Side-chain swaps in a minibinder against a Phyllobacteriaceae GAF domain-containing protein

The site on this GAF domain-containing protein posed a problem of mixed chemistry. Aromatic and aliphatic side chains from a strand and a helix lay beside exposed backbone groups, acidic loop residues and basic helix residues. A binder had to cover the nonpolar surface without stranding polar groups away from water.

Target sequence: MTMKLSGHDVDLDEPATVYEDRFTPGLFFSHLSQAIRYVACIPIGKQSGSVSIVSQSGLQFGVAEINVLHDHLLRSRAAKANPTAF

Starting binder, 66 residues: SSPKERVERLLTEMKRAAERGDLRAFQRAHREFNEVIDYLDLEDQRDRFKIVVEIRRELREKLARQ

Computed backbone of the complex, before any changes:
Amino acid sequence: MTMKLSGHDVDLDEPATVYEDRFTPGLFFSHLSQAIRYVACIPIGKQSGSVSIVSQSGLQFGVAEINVLHDHLLRSRAAKANPTAF
Amino acid sequence: SSPKERVERLLTEMKRAAERGDLRAFQRAHREFNEVIDYLDLEDQRDRFKIVVEIRRELREKLARQ
């Protein structure tokens, strides 16, 4: 699945690595969508301002891009789960 | 065994690796976790990702002391 962000095609299914800060070894995920959901599970008070995700294709996402991508994932899930909602 | 049972065993493996500061054992268990977690629904995935967040914090603290 792909979407556009800042003029780039983003493949939500490609592998990606989460860097919670610059001193923590990266955490590999099989899919960028998993990496985004993982970061969303970090409590706000515990999340580094320098958190990033680097995709296999070489794109880098900071907090702002992660938030946009996570909002997209939530919207896509809601549409599928409830296509005929009142 | 079911995907949910496999995930629970992998979380236990990750926690034990973190307790002893074993980054490679943690990474191996986490790679298997990635392959199995997709079989759970998104709510169950979210609950398990929260647990992985905490295990990673424990691992980071352990590694910092070595």

All structures and outcomes described here were predicted by computation, and none was checked by experiment. Each variant carried one swap in the binder and was compared with the baseline, the best design up to that point.

1. With p.Asp38Asn, in the binder's second helix, predicted affinity was essentially unchanged. The amide hydrogen-bonded to target Gln34 as the carboxylate had, suggesting that this contact did not need a charge. A hydrogen bond from binder Gln45 to target Arg37 disappeared at no evident cost. The starting design remained the baseline.

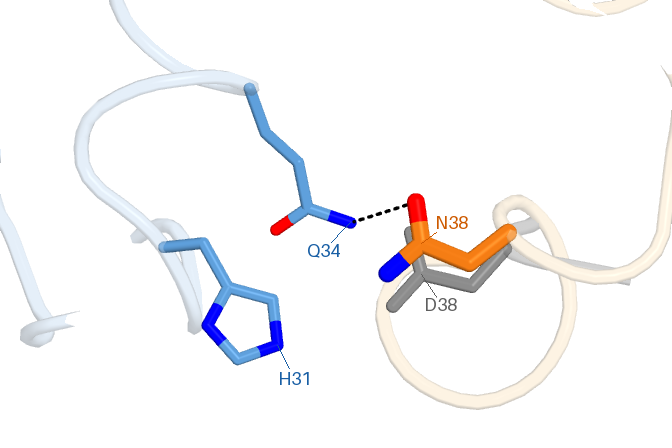
The p.Asp38Asn swap beside target His31 and Gln34, with the old side chain gray, the new one orange and target residues blue. Only one of the repeated predictions is pictured each time, with dashes for its possible hydrogen bonds; the text counts only contacts that most of the models share.

2. The p.His30Tyr variant was expected to be a much weaker binder and was dropped. In the second helix, His30 had rested against target Leu27 and Phe29 and hydrogen-bonded to the backbone of target Phe28. The longer tyrosine may not have fitted against this strand, but the complex could not be modelled reliably enough to tell.

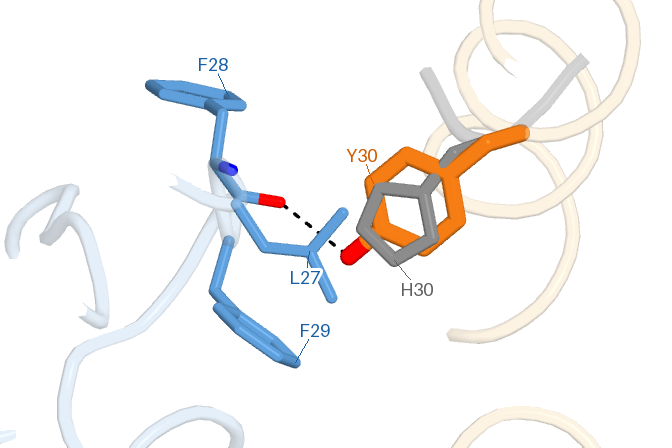
Position 30 in p.His30Tyr, with target Leu27, Phe28 and Phe29.

3. In the third helix, p.Val52Arg was predicted to diminish binding sharply. Valine had offered a compact nonpolar surface to target Tyr38, and the arginine variant had no dependable binding geometry. A long, charged side chain was plausibly hard to accommodate there, and valine stayed.

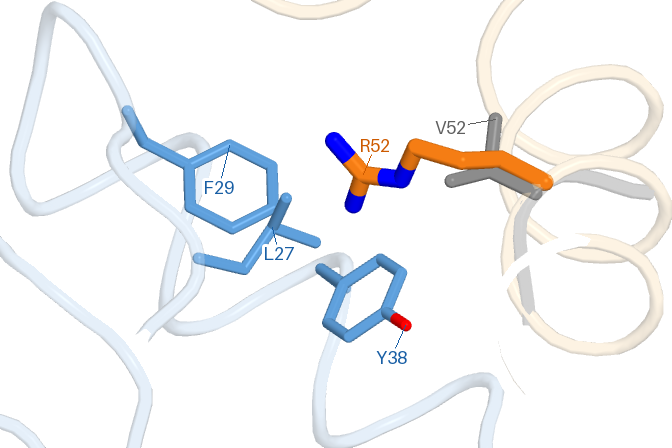
The p.Val52Arg variant laid onto the baseline's pose, with target Leu27, Phe29 and Tyr38.

4. Predicted affinity fell steeply with p.Ile37Arg, which was discarded. Ile37, in the second helix, had only grazed target Gln34, so the loss of that contact hardly explained the result. Arginine might have crowded the interface or disturbed the binder's own core, but the variant's placement was too uncertain to say.

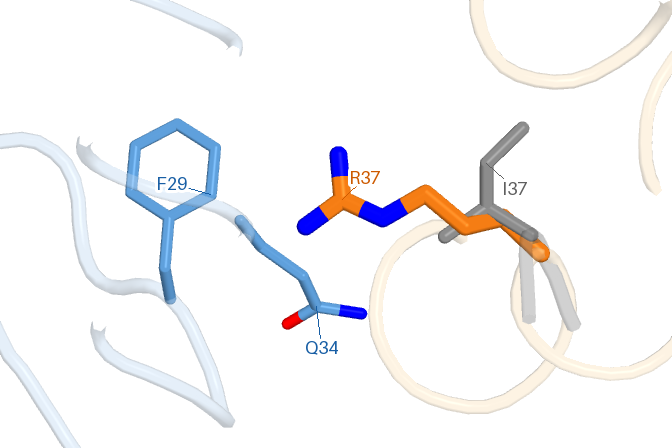
The p.Ile37Arg swap near target Phe29 and Gln34.

5. The swap p.Lys50Met left expected binding about where it had been. Methionine lay against target Cys41 from the third helix, as lysine had, so the contact probably relied on the nonpolar stretch that both share. The bond between binder Gln45 and target Arg37 again dropped out. Lys50 was retained.

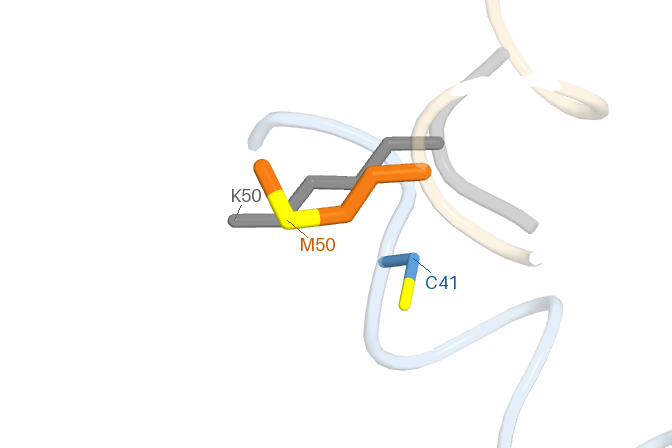
The p.Lys50Met swap next to target Cys41.

6. A large decrease in predicted affinity followed p.His30Val, and it was set aside. No trustworthy arrangement of the complex emerged. Short, branched valine could offer neither histidine's flat ring to target Leu27 and Phe29 nor a side-chain hydrogen bond to the strand. Since tyrosine had also fared badly, simply changing size in either direction appeared unhelpful.

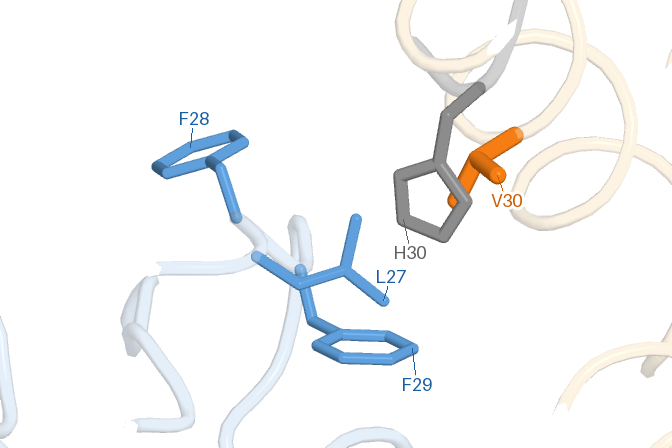
Target Leu27, Phe28 and Phe29 around the p.His30Val swap.

7. For p.Lys50Arg, the prediction was little or no change in binding. Arginine kept the contact with target Cys41. Together with methionine, this suggested that position 50 accepted long, flexible side chains whether charged or not. The baseline stayed the same.

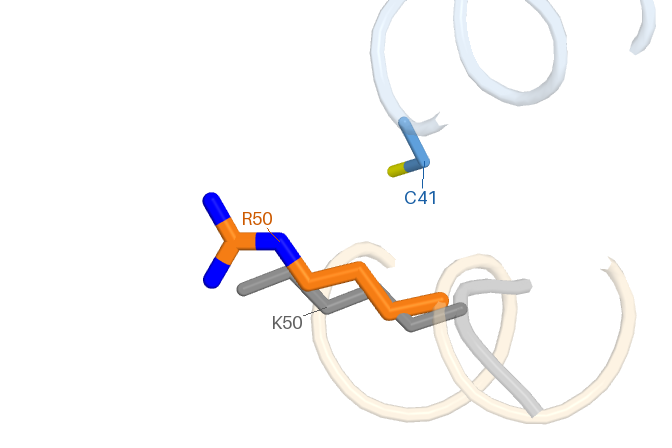
The p.Lys50Arg swap alongside target Cys41.

8. The p.Arg60Lys swap was predicted to boost binding, and this variant became the baseline. Late in the third helix, arginine had formed salt bridges with target Glu20 and Asp21 and had both hydrogen-bonded to and leaned on target Thr24. Lysine kept only the Asp21 bridge and the Thr24 hydrogen bond. Elsewhere, binder Asp38 gained a hydrogen bond to target His31, while binder His30 lost its bond to the target Phe28 backbone and binder Asn34 lost touch with target Phe29. A smaller cation may have let the binder settle differently against the acidic loop, though the contacts alone did not account for the gain.

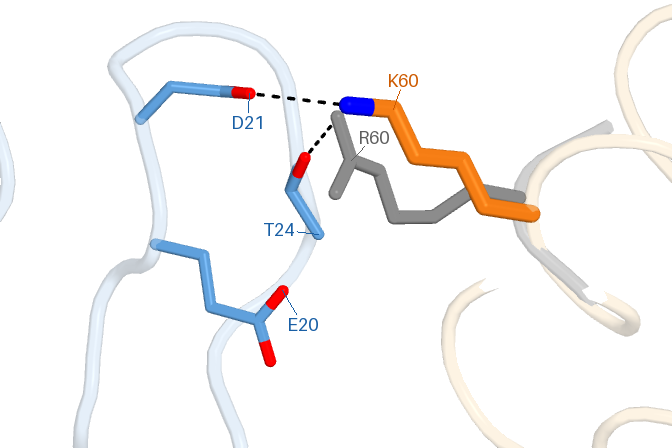
The p.Arg60Lys swap facing target Glu20, Asp21 and Thr24.

9. Predicted affinity decreased greatly with p.Phe49Glu. From the third helix, the phenyl ring had nestled among target Phe29, Gln34, Arg37, Tyr38 and Cys41, whereas glutamate merely brushed Tyr38 and Cys41. The swap probably left a hydrophobic hollow underfilled and brought a carboxylate into it, with no salt bridge to Arg37 in return. Binder Asp38 also lost its bond to target His31, and new contacts from binder Asn34 to target Phe29 and Gln34 did not compensate. Phe49 was kept.

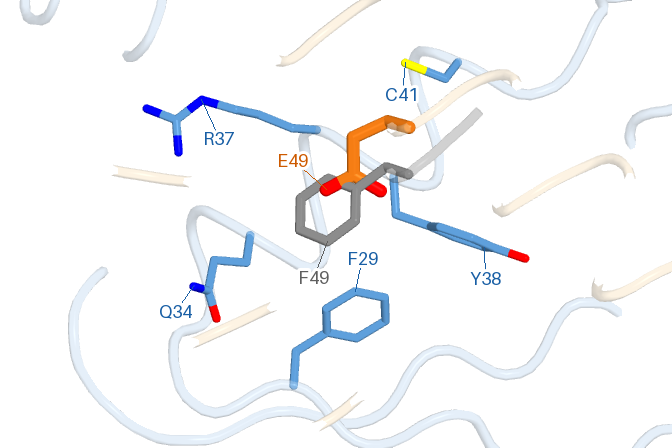
The p.Phe49Glu swap among target Phe29, Gln34, Arg37, Tyr38 and Cys41.

10. The p.Leu42Pro variant was expected to bind about as well as the baseline. Proline touched target Arg77 as leucine had, and was perhaps tolerated because it sat at the start of the third helix, where a backbone NH is not needed for helical hydrogen bonding. Binder His30 and Asn34 gained target contacts while binder Asp38 and Arg56 lost some. The swap was not carried forward.

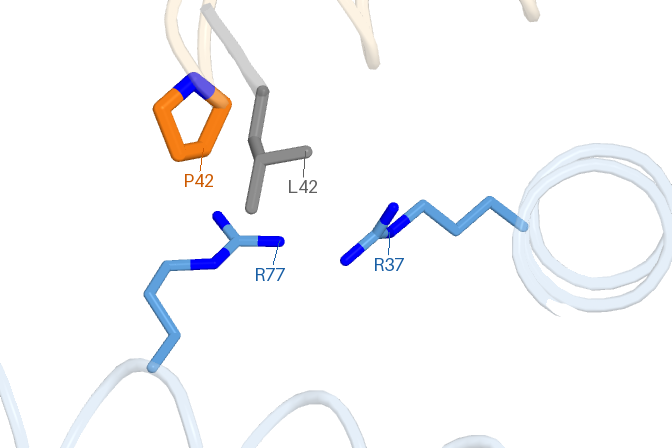
The p.Leu42Pro swap with target Arg37 and Arg77.

11. Introducing p.Val53Ala was predicted to diminish binding substantially. In the third helix, valine had reached target Tyr38, Cys41 and Ile42, but alanine reached only Tyr38. Removing the methyl branches likely opened a gap over this nonpolar patch, and the variant was dropped.

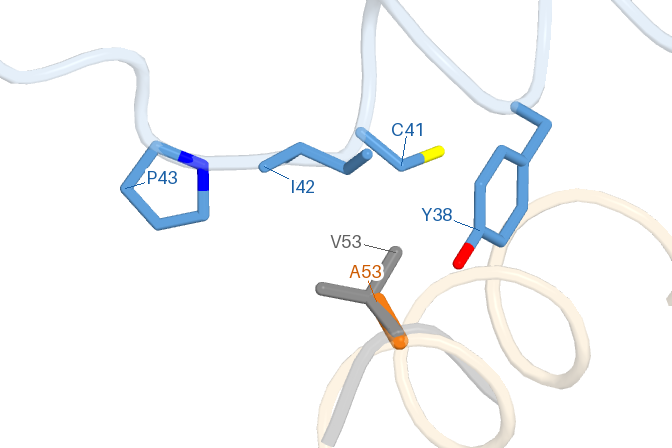
The p.Val53Ala swap opposite target Tyr38, Cys41, Ile42 and Pro43.

12. A much weaker binder was also expected from p.Val53Ser. Like alanine, serine met target Tyr38 but fell short of Cys41 and Ile42, and its hydroxyl found no partner on the target. A new contact between binder Asn34 and target Phe29 did not offset this. Both results pointed to a need for nonpolar bulk, so Val53 remained.

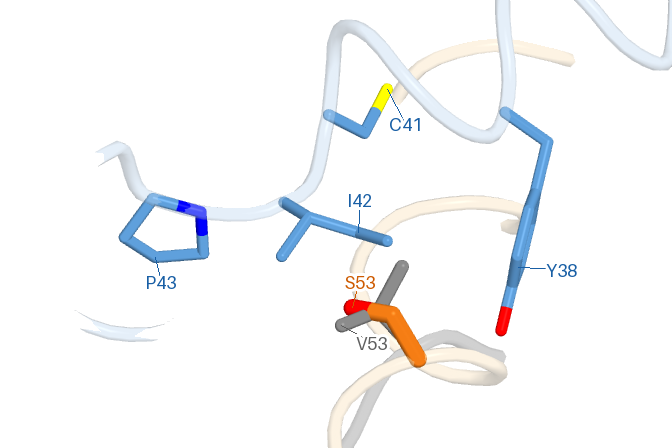
Position 53 in p.Val53Ser, with target Tyr38, Cys41, Ile42 and Pro43.

13. With p.His30Asn, predicted affinity dropped heavily. Asparagine stayed in touch with target Leu27 but not Phe29, although binder Asn34 picked up a contact with that ring. An amide can mimic some of histidine's hydrogen bonding, but apparently could not replace the imidazole's fit against the strand. Histidine was retained.

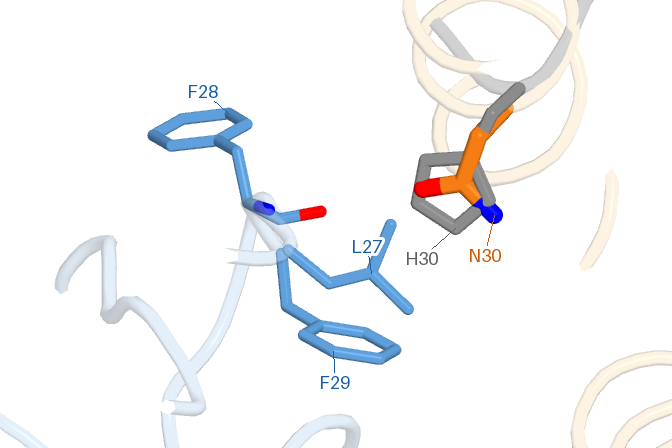
The p.His30Asn swap beside target Leu27, Phe28 and Phe29.

14. The p.His30Met swap was predicted to diminish binding greatly and was not adopted. Methionine touched target Leu27 and Phe29 just as histidine did, so the contacts did not explain the loss. Taken together, tyrosine, valine, asparagine and methionine suggested that the position favored histidine's particular combination of compact size, flatness and polarity.

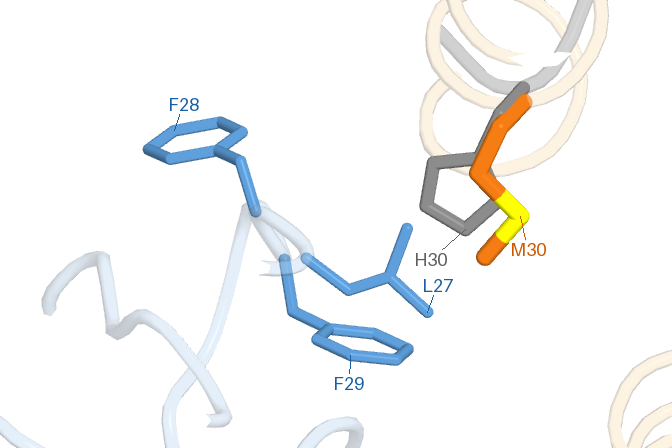
The p.His30Met swap against target Leu27, Phe28 and Phe29.

15. Predicted affinity increased with p.Arg46Thr, which joined p.Arg60Lys in the baseline. Early in the third helix, arginine had made only glancing contact with target Cys41, and threonine made similarly faint contact with Cys41 and Arg37. Elsewhere, binder His30 regained its hydrogen bond to the backbone of target Phe28. Removing a bulky cation near target Arg37 may have eased repulsion or crowding, though the contacts did not establish this.

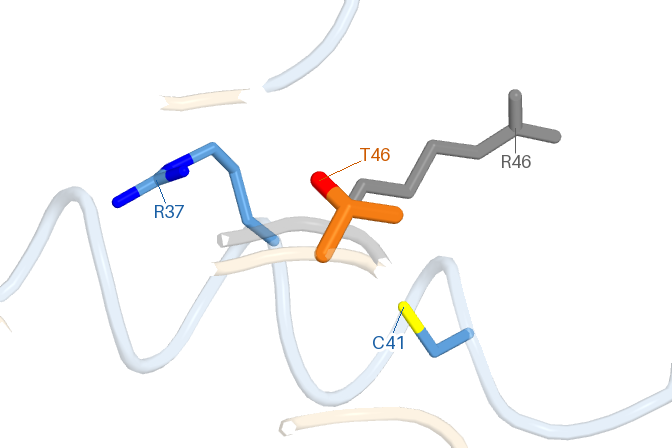
The p.Arg46Thr swap near target Arg37 and Cys41.

16. No appreciable shift in predicted affinity came from p.Arg56Trp. Arginine, in the third helix, had formed a salt bridge with target Glu20, hydrogen-bonded to the backbone of target Pro25 and lain against target Leu27. Tryptophan gave up the polar contacts and covered Pro25 and Leu27, while binder Lys60 lost its bridge to target Asp21. Added nonpolar burial seemingly balanced the lost charge pairs, and Arg56 stayed.

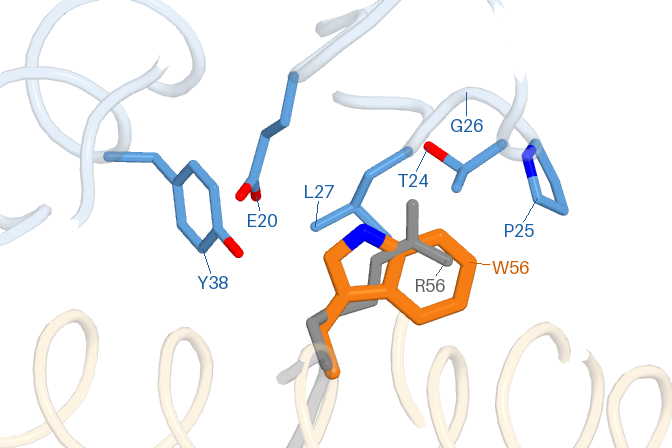
The p.Arg56Trp swap with target Glu20, Thr24, Pro25, Gly26, Leu27 and Tyr38.

The best design overall was p.Arg46Thr/p.Arg60Lys. It was expected to be a much stronger binder than the starting design, and its interface was modelled with confidence.

Final binder: SSPKERVERLLTEMKRAAERGDLRAFQRAHREFNEVIDYLDLEDQTDRFKIVVEIRRELKEKLARQ

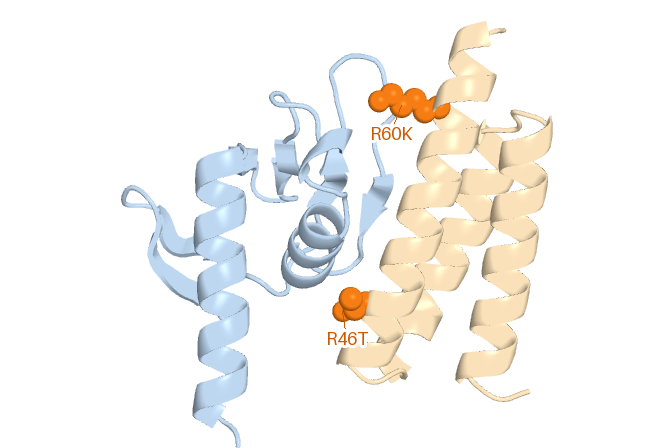
The whole final complex, with the target pale blue, the binder pale orange and the side chains that differ from the start as orange spheres.

For this target, the predictions favored a nonpolar center on the binder's third helix: an aromatic ring at 49 among target Phe29, Tyr38 and Cys41, and valines at 52 and 53 covering target Tyr38 and, from 53, Cys41 and Ile42. Along the target strand from Leu27 to Phe29, they favored histidine at binder position 30 over every alternative tried. Binder Phe26 and Asn34 also met this strand but were never varied.

Toward the edges, lysine was preferred to arginine at binder position 60, facing target Asp21, and threonine to arginine at 46, near target Arg37. There was latitude elsewhere in the binder: aspartate or asparagine at 38, leucine or proline at 42, a long side chain at 50, and arginine or tryptophan at 56. The changes to avoid, by these predictions, were replacing His30, shrinking Val53, and introducing glutamate at 49 or arginine at 37 or 52.